Engineer: The target is methionine--tRNA ligase from Eubacteriales, possibly just one domain.

Target sequence: MTKTKNDSIITYNDYMKLNLRIGKIIECEEVKKSKKLLCFKVRIGNRTRQILSGIKGYYEMDELVGKQVLVLENIQPATMAGMQSEGVILSAEDSEGNLALLVPDKNVDTGAEVY

Starting minibinder: RIDFTKLSASELREAIRTSPLSPAERFAYTFIPLSYPGMSNSTEEEKEEIERNFEQVLREAEEAEQ

All structures and outcomes here are computed, not measured.

The first candidate carries Y36E and E49K. Binder Y36 packs against target K36, L37 and G54, while E49 hydrogen-bonds to target S34 and the K35 backbone. What do these mutations do to affinity?

Analyst: They reduce predicted affinity sharply, leaving no reliable pose. Losing the ring and placing a positive charge near the target's lysines could each be responsible.

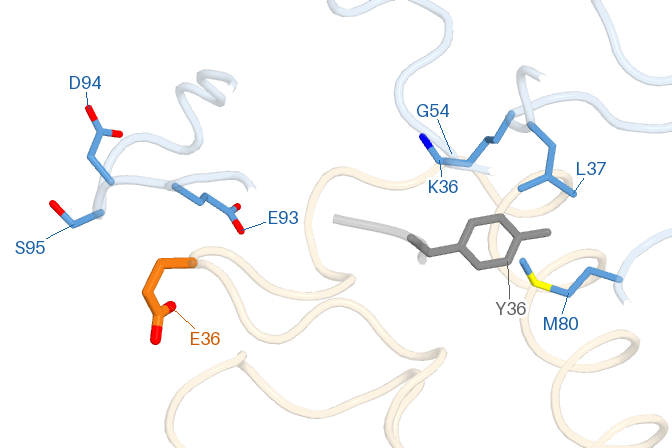
Y36E overlaid on the parent's pose near target K36, L37 and G54, with the old side chain gray, the new one orange and target residues blue. Only one of the repeated predictions is pictured each time, with dashes for its possible hydrogen bonds; the discussion ignores those that don't recur across predictions.

Engineer: Suppose we introduce S19V and N53D. Loop residue S19 has no stable contact; N53, in helix 3, touches target M80 and the A81 backbone. Does binding drop?

Analyst: No, it's predicted to rise, and this becomes the parent. D53 keeps both contacts, V19 makes none, and binder Y36 now reaches target M80. That added packing may help, though neither mutation can be credited alone.

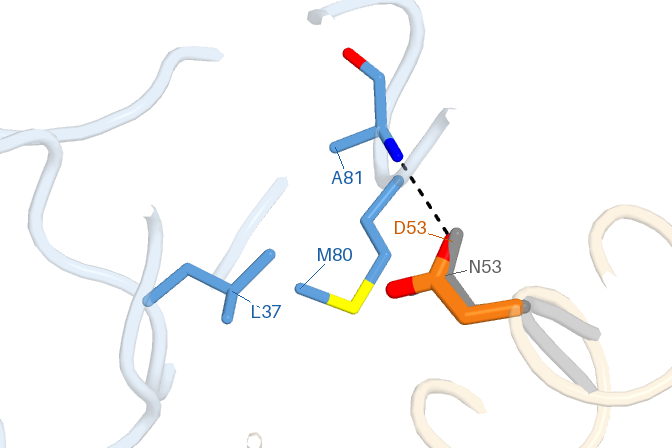
N53D beside target L37, M80 and A81.

Engineer: Should I expect K6E, N41R, E44P and E55D to boost binding? Only N41, in a loop, engages the target, hydrogen-bonding to E93.

Analyst: Yes, a boost is predicted, and all four carry forward. R41 forms a salt bridge with target E93, hydrogen-bonds to the S95 backbone and packs on G97. Its reach may help, but the three mutations without contacts could also contribute.

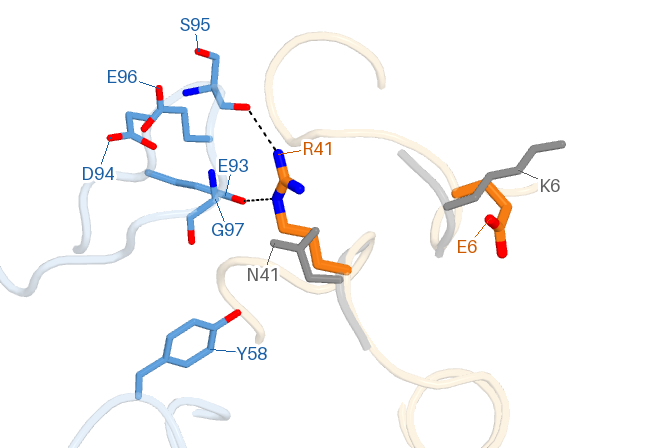
N41R and K6E, with target E93, S95 and G97.

Engineer: What do F31L, I32W, E45K and E60D do? In helix 2, F31 rests on target I75, A78 and M80, and I32 grazes M80. In helix 3, E45 pairs with target K35 and E60 hydrogen-bonds to T79.

Analyst: They greatly reduce predicted affinity. W32 packs on target M80, but L31 only brushes A78, D60 loses T79, and K45 puts a positive charge beside K35. Repulsion and lost packing are plausible causes.

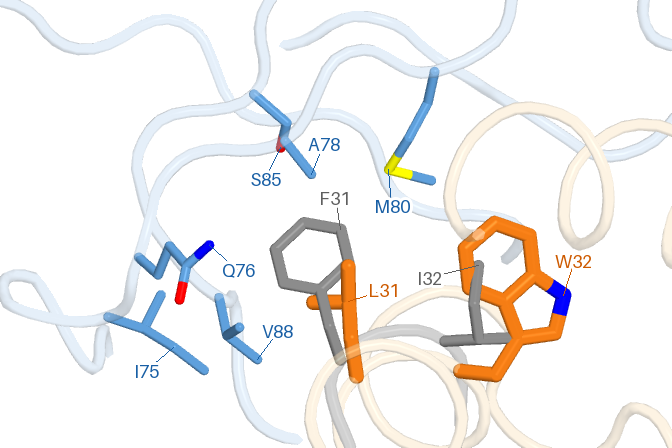
F31L and I32W near target I75, A78 and M80.

Engineer: Assume R17T, F27Q, S35W and P37F. R17 has no stable contact here, and F27 covers target Q76 and A78. S35 touches target M80 and bonds backbone to backbone with G54; P37 sits against I55, S91 and L99. Does binding fall?

Analyst: Yes, it's predicted to fall steeply. Q27 trades packing for a hydrogen bond to target Q76. W35 adds contacts including target I75 and V88, and F37 adds Y58, yet binder Y36 loses G54 and M80. The bulky rings may displace the binder's loop.

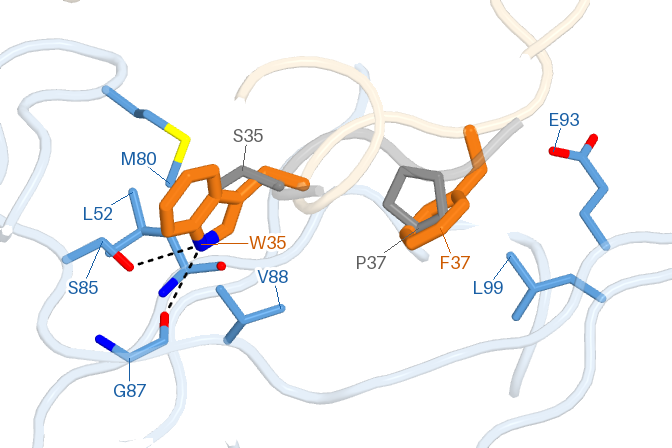
S35W and P37F near target L52, M80, V88 and L99.

Engineer: Would Y36H, S42L, E49F and E60D boost binding? Y36 packs on target K36, L37, G54 and M80, and S42 skims K36. E49 holds target S34 and K35, and E60 holds T79.

Analyst: No, expect a large decline, with no dependable pose modelled. Binder positions 36 and 49 again change together, so their effects can't be separated.

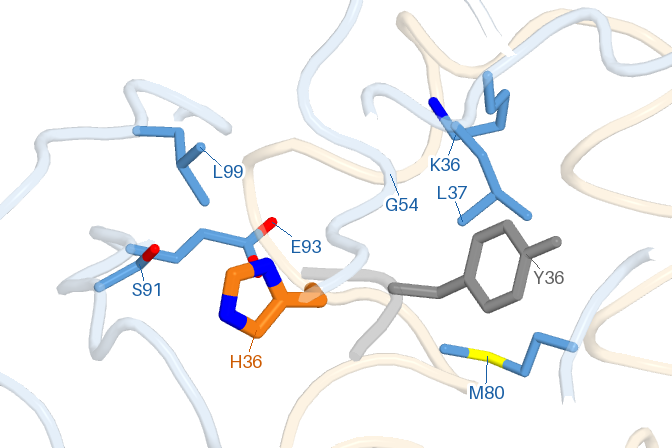
Y36H overlaid on the parent's pose near target K36, L37, G54 and M80.

Engineer: What do P33F, in helix 2, and S40G, in the following loop, do to affinity? Neither original residue steadily touches the target.

Analyst: They raise predicted affinity, giving a new parent. Neither makes contact, but binder F31 gains target S85, G38 bonds to Y58, and R41 shifts to the E96 backbone, while a few packing contacts disappear. Removing a helical proline and adding a flexible glycine may let the backbone settle differently.

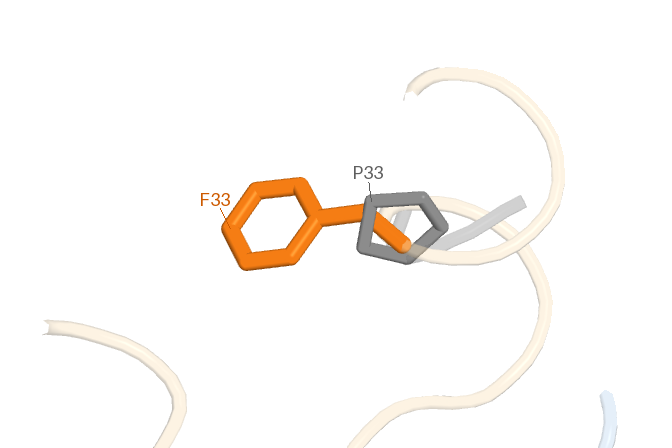
P33F, with no target residue close enough to draw.

Engineer: Suppose L34F, S35A, Y36F and E49Q. L34 packs on target V88, S35 bonds to G54, Y36 has its four packing partners, and E49 holds S34 and K35. Does binding drop?

Analyst: Yes, a large drop is predicted. A35 and F36 preserve their contacts, and F34 adds target I75 and L90. Q49, however, swaps target S34 and K35 for the K33 backbone. I suspect that lost anchor, although crowding by F34 is possible.

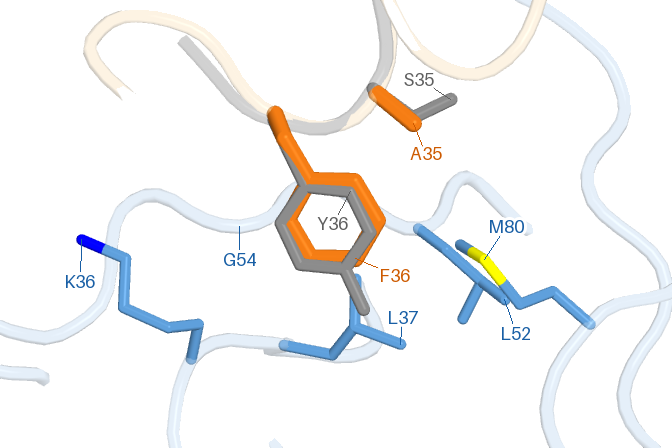
Y36F and S35A near target K36, L37, G54 and M80.

Engineer: Should I expect a boost from T30V and E60D? T30 has no lasting contact, and E60 now only grazes target T79.

Analyst: No, expect essentially no change, so the parent stays. V30 makes no contact and D60 still grazes target T79, suggesting there is little to lose here.

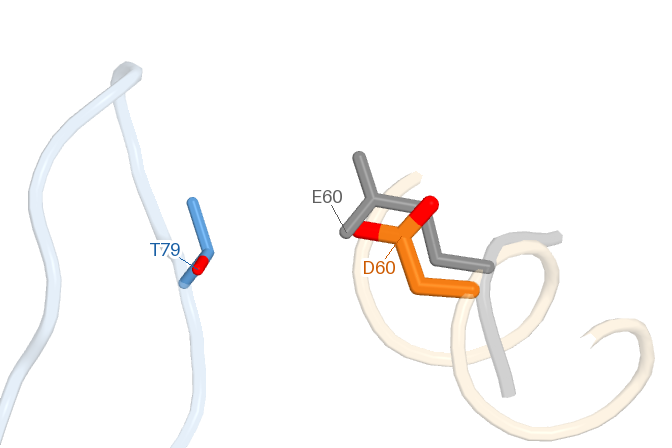
E60D beside target T79.

Engineer: What about P37M, R41T, E49D and D53W? P37 contacts target I55 and L99, R41 contacts E96 and G97, E49 holds S34 and K35, and D53 touches M80.

Analyst: Predicted affinity falls a long way. M37 loses target I55, T41 bonds to K36 instead, and W53 packs on M80 and A81. D49 merely brushes target K33. Aspartate keeps the charge but is shorter, so reach may matter, though the other mutations confound that reading.

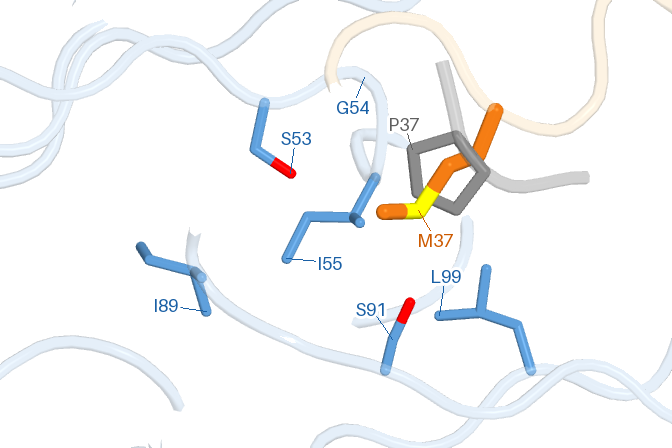
P37M near target I55, S91 and L99.

Engineer: Assume T5V and T30V, at binder positions without stable target contacts. Is binding predicted to drop?

Analyst: Yes, it is. Neither valine engages the target, and the contacts offer no explanation. T30V was tolerated alongside E60D, which tentatively points to T5V.

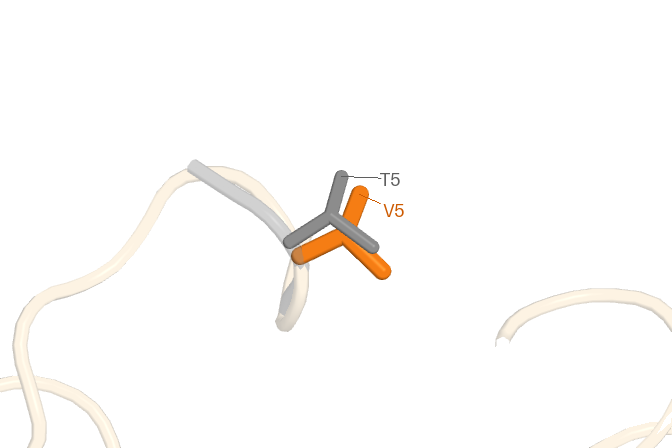
T5V, with no target residue close enough to draw.

Engineer: Should R17L and R41E boost binding? R17, in helix 1, now forms a salt bridge with target D7, and R41 contacts E96 and G97.

Analyst: No, expect about the same. L17 just brushes target N6, and E41 keeps only G97. Even charge reversal is tolerated, so neither arginine seems essential in this parent.

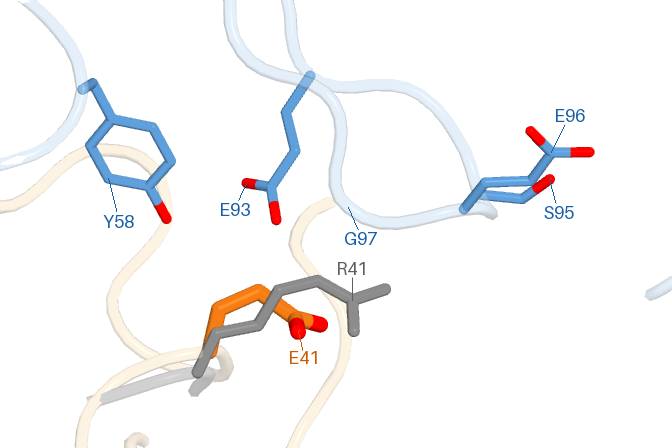
R41E near target E93, E96 and G97.

Engineer: What do Y29L, in helix 2, and K47I, in helix 3, do? Neither original residue has a steady target partner.

Analyst: They reduce predicted affinity. Neither replacement makes contact, but binder G38 loses target Y58 and E46 loses K35, while P37 gains some packing. An indirect effect on the fold is possible.

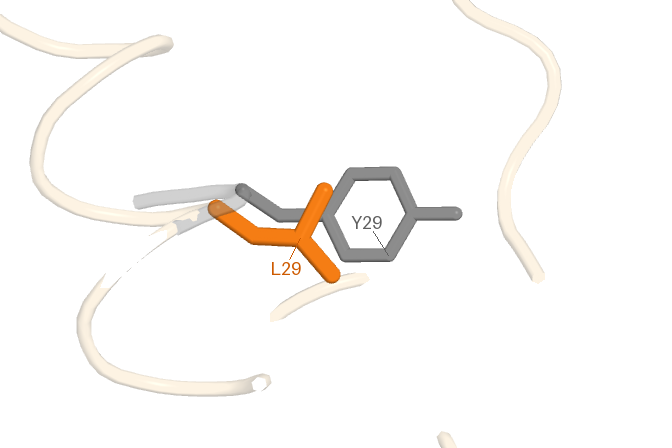
Y29L, with no target residue close enough to draw.

Engineer: Suppose Y36M and D53M. Y36 lies against target K36, L37, G54 and M80, and D53 against M80. Does binding weaken?

Analyst: No, it's predicted to stay level. M36 retains all but target K36, and M53 packs on L37 and M80. Nonpolar packing here apparently needs no aromatic ring, at least with both methionines present.

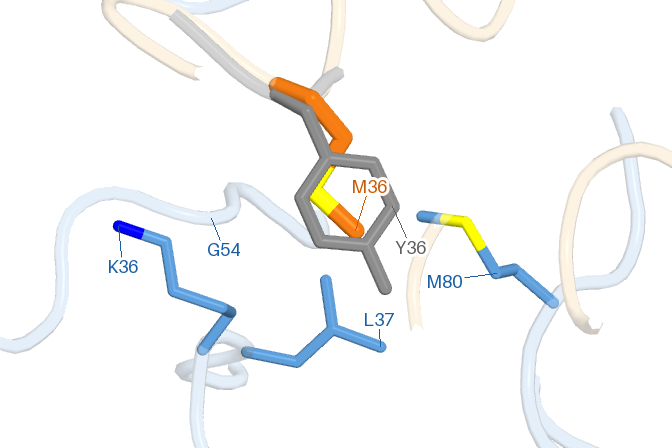
Y36M near target K36, L37, G54 and M80.

Engineer: Would F31Q, S35N, E45V and E46Q bring a boost? F31 covers target A78, M80 and S85, and S35 bonds to G54. E45 pairs with target K35, while E46 packs on K35 and K36.

Analyst: No, expect little change. Q31 keeps only target A78, N35 retains G54 and adds M80, V45 packs on K35, and Q46 adds a bond to the K35 backbone. Gains may offset losses, and the salt bridge looks dispensable.

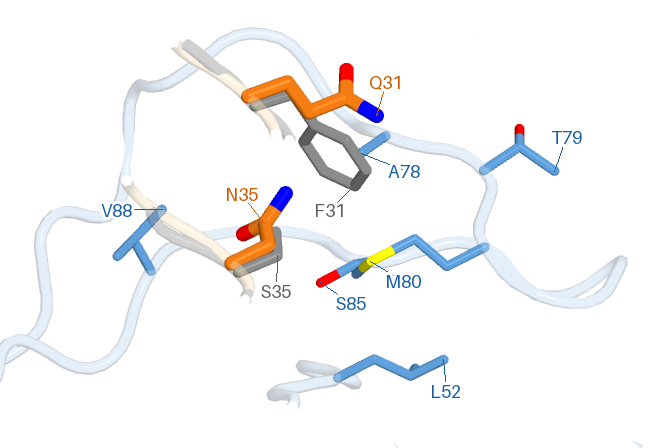
S35N and F31Q near target A78, M80 and S85.

Engineer: What do L12F and S42A do? L12, in helix 1, has no stable contact, and S42 skims target K36.

Analyst: They leave predicted affinity about where it was. Neither new residue contacts the target. Binder P37 gains packing while G38 and R41 lose hydrogen bonds, perhaps an even trade.

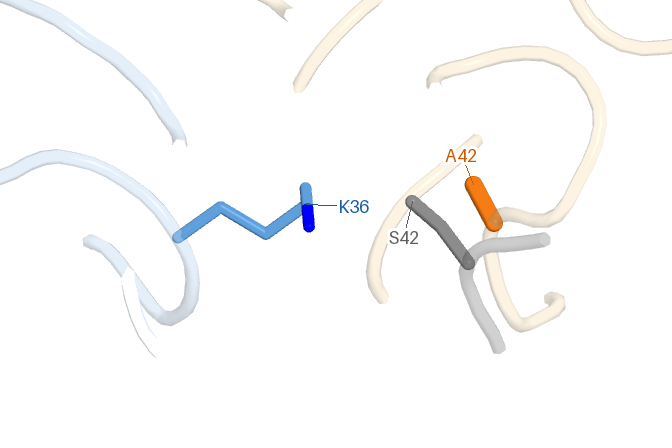
S42A beside target K36.

Engineer: Which design is best overall?

Analyst: The parent carrying K6E, S19V, P33F, S40G, N41R, E44P, N53D and E55D. It is predicted to bind far better than the start, with a confidently modelled interface.

Final sequence: RIDFTELSASELREAIRTVPLSPAERFAYTFIFLSYPGMGRSTPEEKEEIERDFDQVLREAEEAEQ

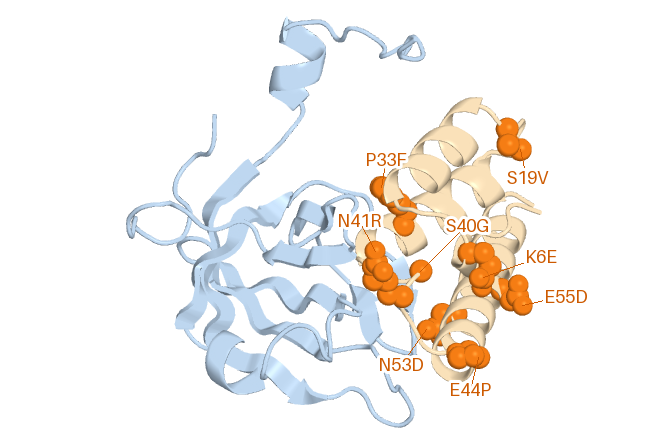
The final complex, with the target pale blue, the binder pale orange and mutated side chains as orange spheres.

Engineer: What does this target want from a binder?

Analyst: The predictions favor glutamate at binder position 49, bonding to target S34 and K35. Every candidate replacing it fares far worse, though none changes it alone. They also favor tyrosine or methionine at 36 against target L37, G54 and M80, a modest side chain at 35 with its backbone bonded to G54, and proline at 37 against I55 and L99.

Binder F27, F31 and L34 supply nonpolar packing around target A78, M80 and V88, while positions 17, 41, 53 and 60 look more permissive. The predictions argue, always from combined mutations, against positive charges facing the target's K35 loop and bulky rings at binder 35 and 37. Positions without contacts also deserve care, since mutating them moves predicted binding in both directions.